# Mutating an antibody Fv against a PemK/MazF family toxin

The target is a PemK/MazF family toxin from a type II toxin-antitoxin system of Halosimplex.

Target sequence: MSEHLRCEVVTHPAIFQSYNRPYVIVSQSANPDYPDQQIALGISTTNAQDSIPISADDWEVGQLSKQSYIVPRYPTVLSATNINHTVGALSQQVVDEAVEALSETIGYS

Starting antibody Fv: VH: QVQLQQWGAGLLKPSETLSLTCGVYGESFSGYFWSWVRQPPGKRLEWIGEINDGGTTNYHPSLKSRVTISLDMSKNQFSLNLTSVTAADTAVYFCARHSDYYGDGSDPWGQGTLVTVSS VL: DIQMTQSPSFVSASVGDRVTITCRASQGIGYLLAWYQQKPGKAPKLVIYAADKLASGVPSRFSGSGSGTEFTLTISSLQPEDFATYYCQHDSNITSFGQGTKLEIK

Here is the predicted structure of the unmutated complex.
């Protein structure tokens, strides 16, 4: 079972869907009671309000084929056993920006 | 299994609008781009453009002024309109399902429609 | 606009031969390359995606490699059904195909 780290971009089944989509891991560590679980934010090709565009400079390694956006309004829990592929990793700076946007959305500032 | 079936008029006069429709069977639009590709007789495949269920479109720059790709969620169909056709637009036109994110290529494809623009 | 150039344009080969086809991108495209097989009168069929990943249902005698600007498709032991035209595709917001490589029976 591969360990997945904060800022990694992985593909995982979308909630209630049969298709995979990319997510960026934002949790610092796995859940200690459920060690295969990580907290992540969805990534989309739709530039919605409050989404964060991913630029070429934001990638430490890897890439996505289409212009993509981190969607802070779509936090989810991923299971490592359901991760299909590791795409790469984003910079800490862009991930921190996305987590800050999530915090503003849920009213914790 | 996902299947794509396409239809539309195959013989046009110059200056008319090419209109093709692709029906998607066995799956919804979510999670993918939906694309049109053409192949002039004896020549290479030429990508025209694509659309996703969020309304994002990408068009080849050489065709952008003449092309519109639309998606009808209620009929599970997407379409190609290409205006002001000339003989250079004669080709077999294909629809295809394309990956939304990380270079999965196009699979499946429609059966193809020969469009001939008369002189 | 990124141009894809394939070589050779034609390969004449026998059943059982190993064949390698190359594709060069005019700029670096990372791993964002797909390979398609097309037989006359048919739609293209996906063979390789993401430079080196085998599409569903494609025999393991097909393999892809490369990154950046140089990519190869290899068929390790040709079968009669492999004679076709092969296209590479750069897969991005704006995508383009190579000119094709026709693989013919010797």
């Amino acid at each position: 079972m591969s360990e997945h780290l904060r800022c990694e971009v992985v593909t995982h089944p979308a909630i209630f869907q049969s298709y995979n989509r990319p997510y960026v891991i934002v949790s610092q560590s796995a859940n200690p009671d459920y060690p295969d679980q990580q907290i992540a934010l969805g990534i989309s090709t739709t530039n919605a309000q409050d989404s964060i565009p991913i630029s070429a400079d934001d990638w430490e390694v890897g890439q996505l084929s289409k212009q993509s956006y981190i969607v802070p309004r779509y936090p989810t829990v991923l299971s490592a056993t359901n991760i299909n592929h590791t795409v790469g990793a984003l910079s800490q700076q862009v991930v921190d920006e996305a987590v800050e946007a999530l915090s503003e959305t849920i009213g914790y500032s | 299994q996902v299947q794509l079936q396409q239809w539309g008029a195959g013989l046009l006069k110059p200056s008319e609008t090419l209109s093709l429709t692709c029906g998607v069977y066995g799956e919804s639009f979510s999670g993918y781009f939906w694309s049109w590709v053409r192949q002039p007789p004896g020549k290479r495949l030429e990508w025209i453009g694509e659309i996703n269920d969020g309304g994002t479109t990408n068009y080849h720059p050489s065709l952008k002024s003449r092309v519109t790709i639309s998606l009808d969620m209620s009929k599970n169909q997407f379409s190609l309109n290409l205006t002001s056709v000339t003989a250079a637009d004669t080709a077999v036109y294909f629809c295809a399902r394309h990956s939304d994110y990380y270079g999965d290529g196009s699979d499946p494809w429609g059966q193809g429609t020969l469009v001939t623009v008369s002189s | 606009d990124i141009q894809m150039t394939q070589s050779p344009s034609f390969v004449s080969a026998s059943v059982g031969d190993r064949v390698t086809i190359t594709c060069r991108a005019s700029q670096g495209i990372g791993y964002l390359l797909a390979w398609y097989q097309q037989k006359p009168g048919k739609a293209p069929k996906l063979v390789i995606y993401a430079a080196d990943k085998l599409a569903s249902g494609v025999p393991s005698r097909f393999s892809g490699s490369g990154s950046g600007t140089e990519f190869t498709l290899t068929i390790s032991s040709l079968q009669p059904e492999d004679f076709a035209t092969y296209y590479c595709q750069h897969d991005s917001n704006i995508t383009s195909f190579g000119q094709g490589t026709k693989l013919e029976i010797k």

The site spans strands and loops around target Tyr19 to Pro22, Ser44 to Thr46 and Gly62 to Ser68, along with Thr11, His85 and Val87. Binder residues carry H: (heavy chain) or L: (light chain), while target residues have no prefix. Numbering is sequential along each chain.

All structures and outcomes here are computed, not measured, and real binding may differ.

## H:D100E

Is H:D100E a predicted gain, loss or neutral change for binding? A large loss.

H:Asp100, in CDR-H3, rests against Thr45. Glutamate keeps the charge and adds one methylene, yet the variant has no reliable docked structure, leaving no contacts to explain the drop.

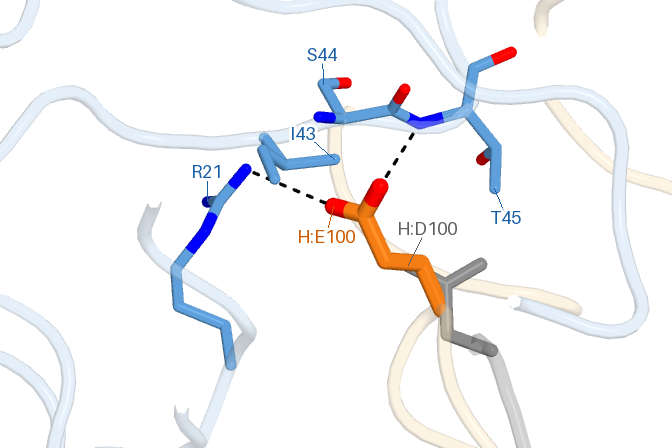
H:D100E near target Arg21 and Thr45, with the old side chain gray, the new one orange and target residues blue. The close-ups each come from a single predicted structure, whose polar contacts are dashed; only those that persist from model to model count as bonds in the text.

## H:G54M + H:Y102H + L:S92F

Is this variant predicted to bind more strongly? No, it appears comparable and is not kept.

H:Met54 only grazes Thr46, as glycine does. H:His102 keeps Thr11 but trades His85 for a backbone hydrogen bond to Ser65. L:Phe92 lies against Gln63, giving up serine's backbone bond to Lys66. With two heavy-chain contacts to Thr45 also lost, gains and losses may cancel.

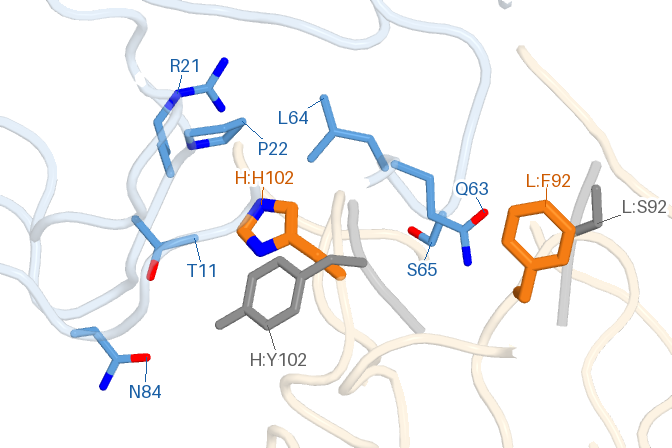
H:Y102H and L:S92F with target Thr11, Gln63 and Ser65.

## H:G103Q + L:G30L + L:L32Y

Would this variant outcompete the best design so far? Yes, the prediction suggests it would, and all three mutations carry forward.

In CDR-L1, L:Leu30 covers Gly62 and Gln63, where glycine offers almost nothing. L:Tyr32 keeps leucine's contacts with Gln63 and Ser65, adds Leu64 and hydrogen-bonds to the Gln63 backbone. H:Gln103 loses glycine's backbone bond to Ser65. Fuller coverage of this target loop may outweigh that loss, though no mutation is isolated.

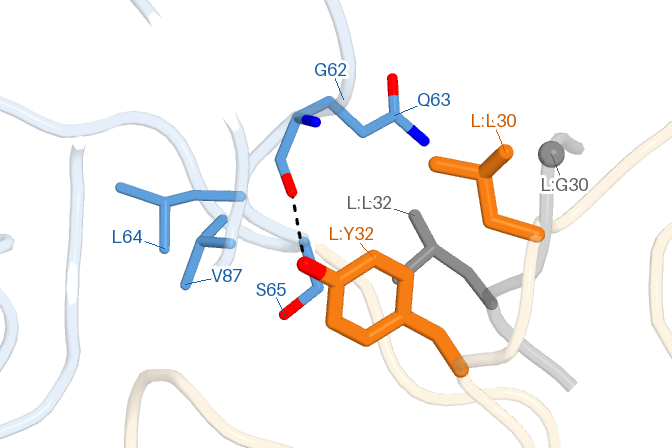
L:L32Y and L:G30L beside target Gly62 to Ser65.

## H:G54A + L:Y31I

What is this pair expected to do to the interaction? It loosens it.

H:Ala54 gains contact with Thr46, and L:Ile31 brushes only His85, where tyrosine also brushes Val87. However, H:Asn52 and H:Thr56 lose hydrogen bonds to Thr46 and Thr45, respectively. The added methyl may unsettle CDR-H2, but either mutation could contribute.

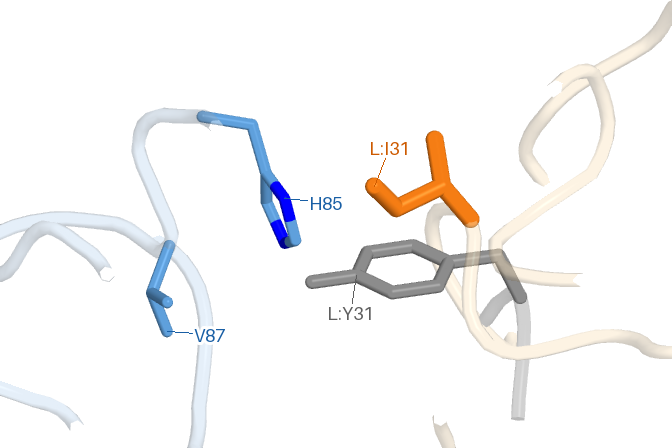
L:Y31I near target His85 and Val87.

## H:Y32E + H:N52H + H:T56N

Is predicted binding better after these mutations? No, it is far worse, with no dependable docking.

In the best design so far, H:Tyr32 meets Tyr19, H:Asn52 hydrogen-bonds to Thr45 and Thr46, and H:Thr56 bonds to the Thr45 backbone. The CDR-H2 replacements remain polar, but hydrogen bonds also need the right geometry. Blame cannot be assigned among the three.

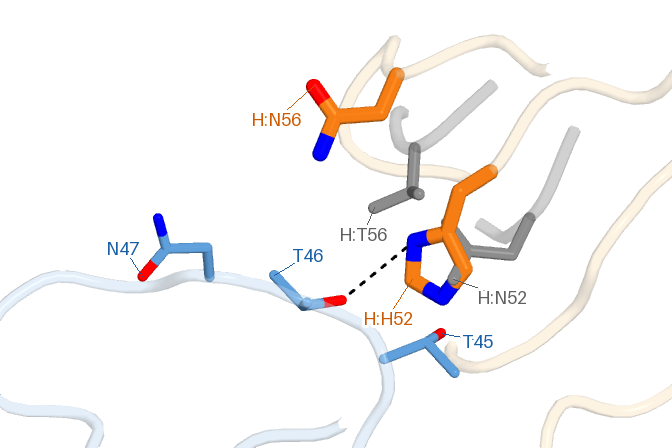
H:N52H and H:T56N beside target Thr45, Thr46 and Asn47.

## H:G31N

How does H:G31N affect predicted affinity? Affinity decreases.

H:Gly31, in CDR-H1, scarcely reaches Tyr19. Asparagine presses against it and hydrogen-bonds to both Tyr19 and Arg21, so the contacts do not explain the decline. Perhaps the loop needs glycine's flexibility.

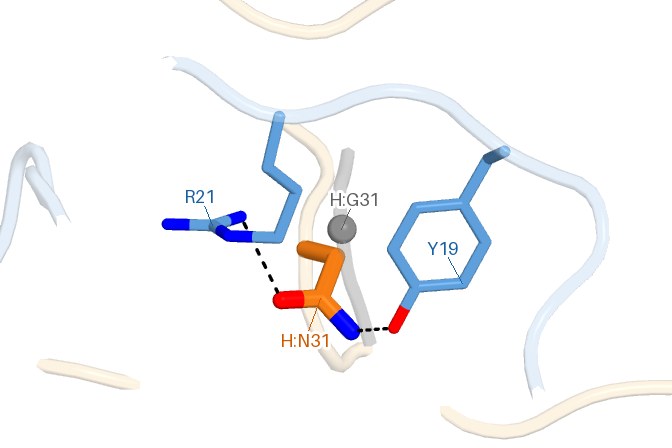
H:G31N with target Tyr19 and Arg21.

## H:G31N + L:Y32G

Is this pair a predicted gain, loss or neutral change? A large loss, and the complex cannot be placed with confidence.

H:Asn31 again replaces the glycine near Tyr19, while L:Gly32 removes the ring covering Gln63 to Ser65 and its hydrogen bond. H:G31N alone does less harm, which suggests that L:Tyr32 is an important anchor.

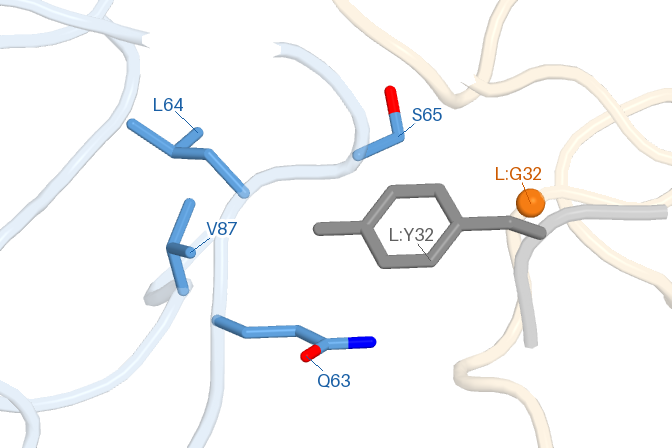
L:Y32G, overlaid on the earlier design's pose, beside target Gln63 to Ser65.

## H:H98E + H:D100Q

Is this variant predicted to bind more strongly? No, it looks about the same and is set aside.

Both original CDR-H3 residues lie at the fringe of contact. H:Glu98 forms a salt bridge with Lys66, and H:Gln100 hydrogen-bonds to and rests on Thr45. The cost of stripping water from these polar groups may offset their new bonds.

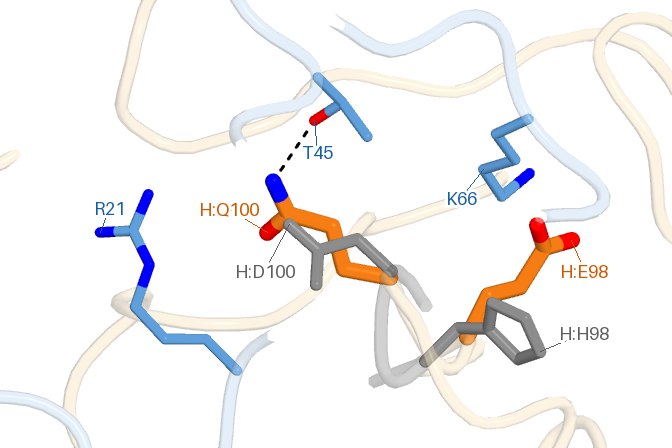
H:D100Q and H:H98E with target Arg21, Thr45 and Lys66.

## H:E50N

Would H:E50N outcompete the best design so far? No, it is expected to lose.

H:Glu50 forms a salt bridge with Lys66, whereas the shorter, neutral asparagine makes no lasting contact. The binder shifts, and H:Tyr102 leaves Thr11 and Asn20 for Pro22, Leu64 and Ser68. The charge pair probably helps hold the Fv in position.

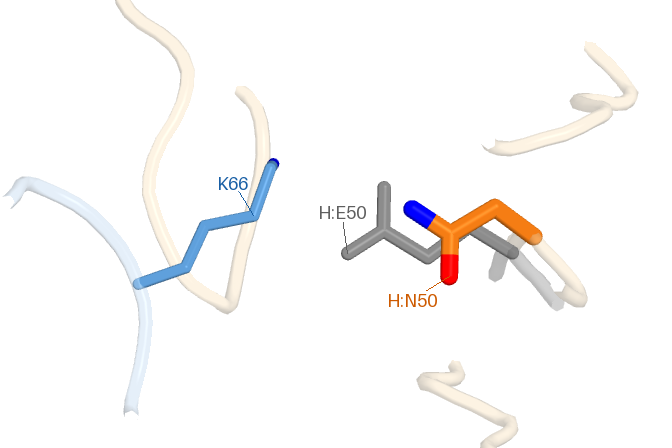
H:E50N near target Lys66.

## H:Y102L + L:L30R

What does this pair do to the modelled interaction? It weakens it.

H:Leu102 contacts Ser65 instead of Thr11 and Asn20. L:Arg30 exchanges leucine's packing against Gly62 and Gln63 for hydrogen bonds to the backbones of Gln63 and Val87. Those bonds may not repay the packing lost at the two positions.

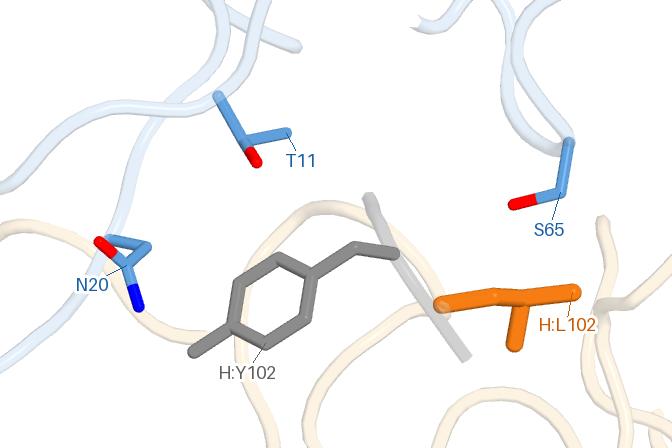
H:Y102L with target Thr11, Asn20 and Ser65.

## H:E50Y + H:T56K + H:Y101F

Is binding expected to be better after these mutations? No, it is much worse, and no credible complex emerges.

H:Tyr50 removes the acid that pairs with Lys66, and H:Lys56 replaces a hydrogen-bond partner of Thr45. H:Phe101 lacks the hydroxyl of a tyrosine that sits against Pro22, Ser44 and Thr45 and bonds to the Thr45 backbone. Given H:E50N, the missing salt bridge is a likely contributor.

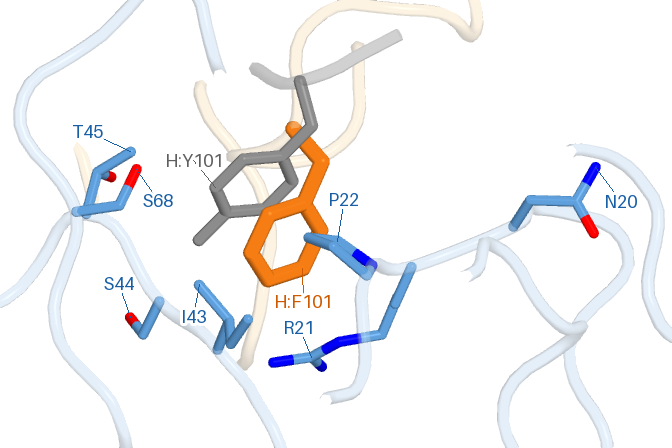
H:Y101F among target Pro22, Ser44, Thr45 and Ser68.

## H:H98F

How does H:H98F affect computed affinity? Affinity increases, and the mutation is kept.

Histidine only skims Lys66, and phenylalanine has no steady target contact, so the benefit is probably indirect. The nonpolar ring may reshape CDR-H3: H:Tyr101 gains contact with Lys66 and a hydrogen bond to Ser68, and H:Gln103 reaches His85. Meanwhile, H:Thr56 loses its bond to Thr45, and H:Tyr102 leaves Thr11.

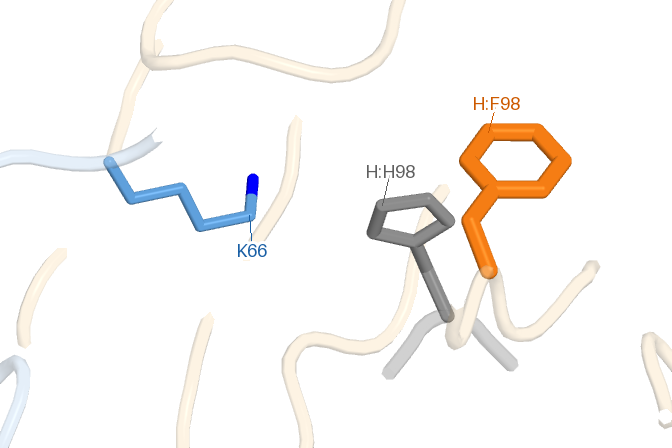
H:H98F near target Lys66.

## H:Q103T + L:N93H

Is this pair a predicted gain, loss or neutral change? A loss.

H:Gln103 lies against His85 and makes a backbone bond to Asn84, while the shorter threonine merely grazes Tyr19 and Asn20. In CDR-L3, L:His93 loses asparagine's hydrogen bond to the Gln67 backbone. Either change could be responsible.

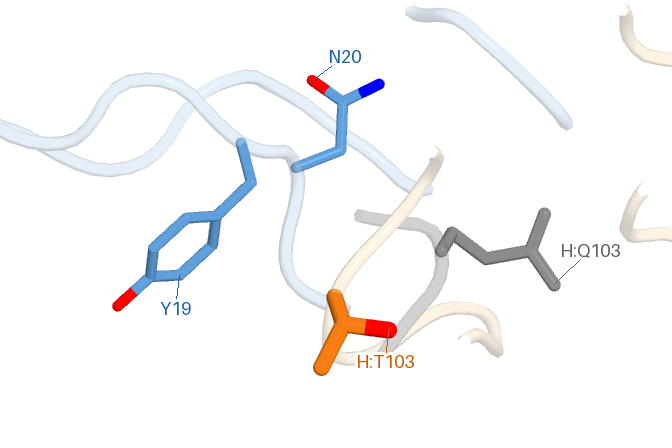
H:Q103T near target Tyr19 and Asn20, with the earlier binder overlaid on the new pose.

## L:Y31S

Is L:Y31S predicted to bind more strongly? No, it appears comparable, and tyrosine stays.

L:Tyr31 touches and hydrogen-bonds to His85, while serine makes no stable contact. H:Tyr102 picks up His85 and Thr11, which may compensate. The ring at L:31 seems dispensable.

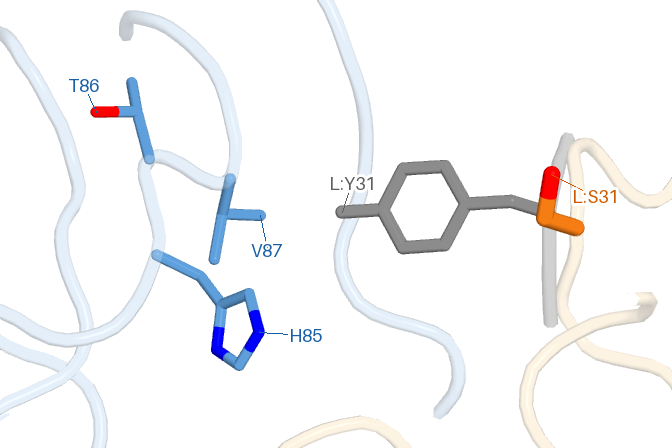
L:Y31S beside target His85, Thr86 and Val87.

## H:D100E + H:Q103L

Would this variant outcompete the best design so far? Yes, it is predicted to, and both mutations are kept.

H:Asp100 has no persistent contact here, but the longer H:Glu100 forms a salt bridge with Arg21 and both touches and hydrogen-bonds to Thr45. H:Leu103 leaves Asn84 and His85 to settle against Thr11 and Asn20.

H:D100E alone is strongly disfavored in the starting design, so its effect probably depends on the surrounding residues. Neither mutation can take sole credit.

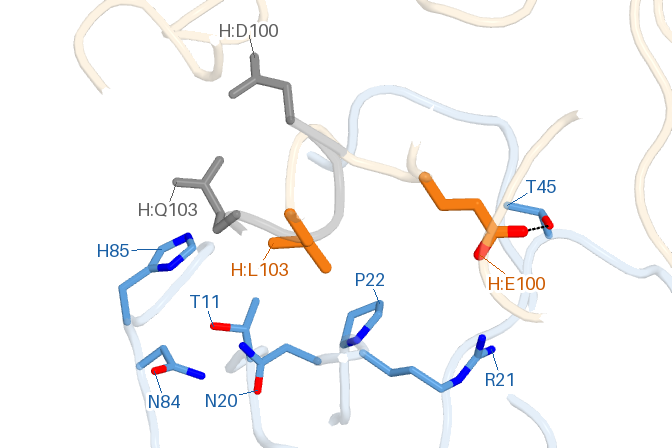
H:Q103L and H:D100E with target Thr11, Asn20, Arg21 and Thr45.

## What this target wants from a binder

The best design overall carries H:H98F + H:D100E + H:G103L + L:G30L + L:L32Y. It is predicted to bind far better than the start, with a confidently modelled interface.

Final sequence: VH: QVQLQQWGAGLLKPSETLSLTCGVYGESFSGYFWSWVRQPPGKRLEWIGEINDGGTTNYHPSLKSRVTISLDMSKNQFSLNLTSVTAADTAVYFCARFSEYYLDGSDPWGQGTLVTVSS VL: DIQMTQSPSFVSASVGDRVTITCRASQGILYYLAWYQQKPGKAPKLVIYAADKLASGVPSRFSGSGSGTEFTLTISSLQPEDFATYYCQHDSNITSFGQGTKLEIK

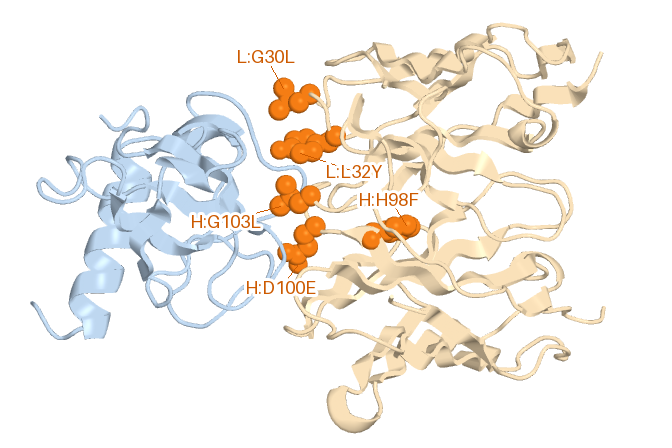
The final complex, with the target pale blue, the binder pale orange and side chains that differ from the start as orange spheres.

The predictions favor an acid at H:50 facing Lys66, which also pairs with L:Asp91, and a tyrosine at L:32 covering Gln63 to Ser65. Nonpolar phenylalanine at H:98 appears to help indirectly.

Other preferences come from combined mutations and are less certain. They include leucine at L:30 against Gly62 and Gln63, and glutamate at H:100 reaching Arg21 alongside leucine at H:103. The favored design also retains small hydrogen-bonding residues at H:52 and H:56 for Thr45 and Thr46, H:Tyr101 between Pro22 and Ser68, and L:Asn93 for the Gln67 backbone.

The predictions argue against neutralizing H:Glu50, removing the L:Tyr32 ring or replacing H:Gly31 with asparagine. They also caution against adding polar contacts for their own sake, or assuming that a mutation behaves alike in every background.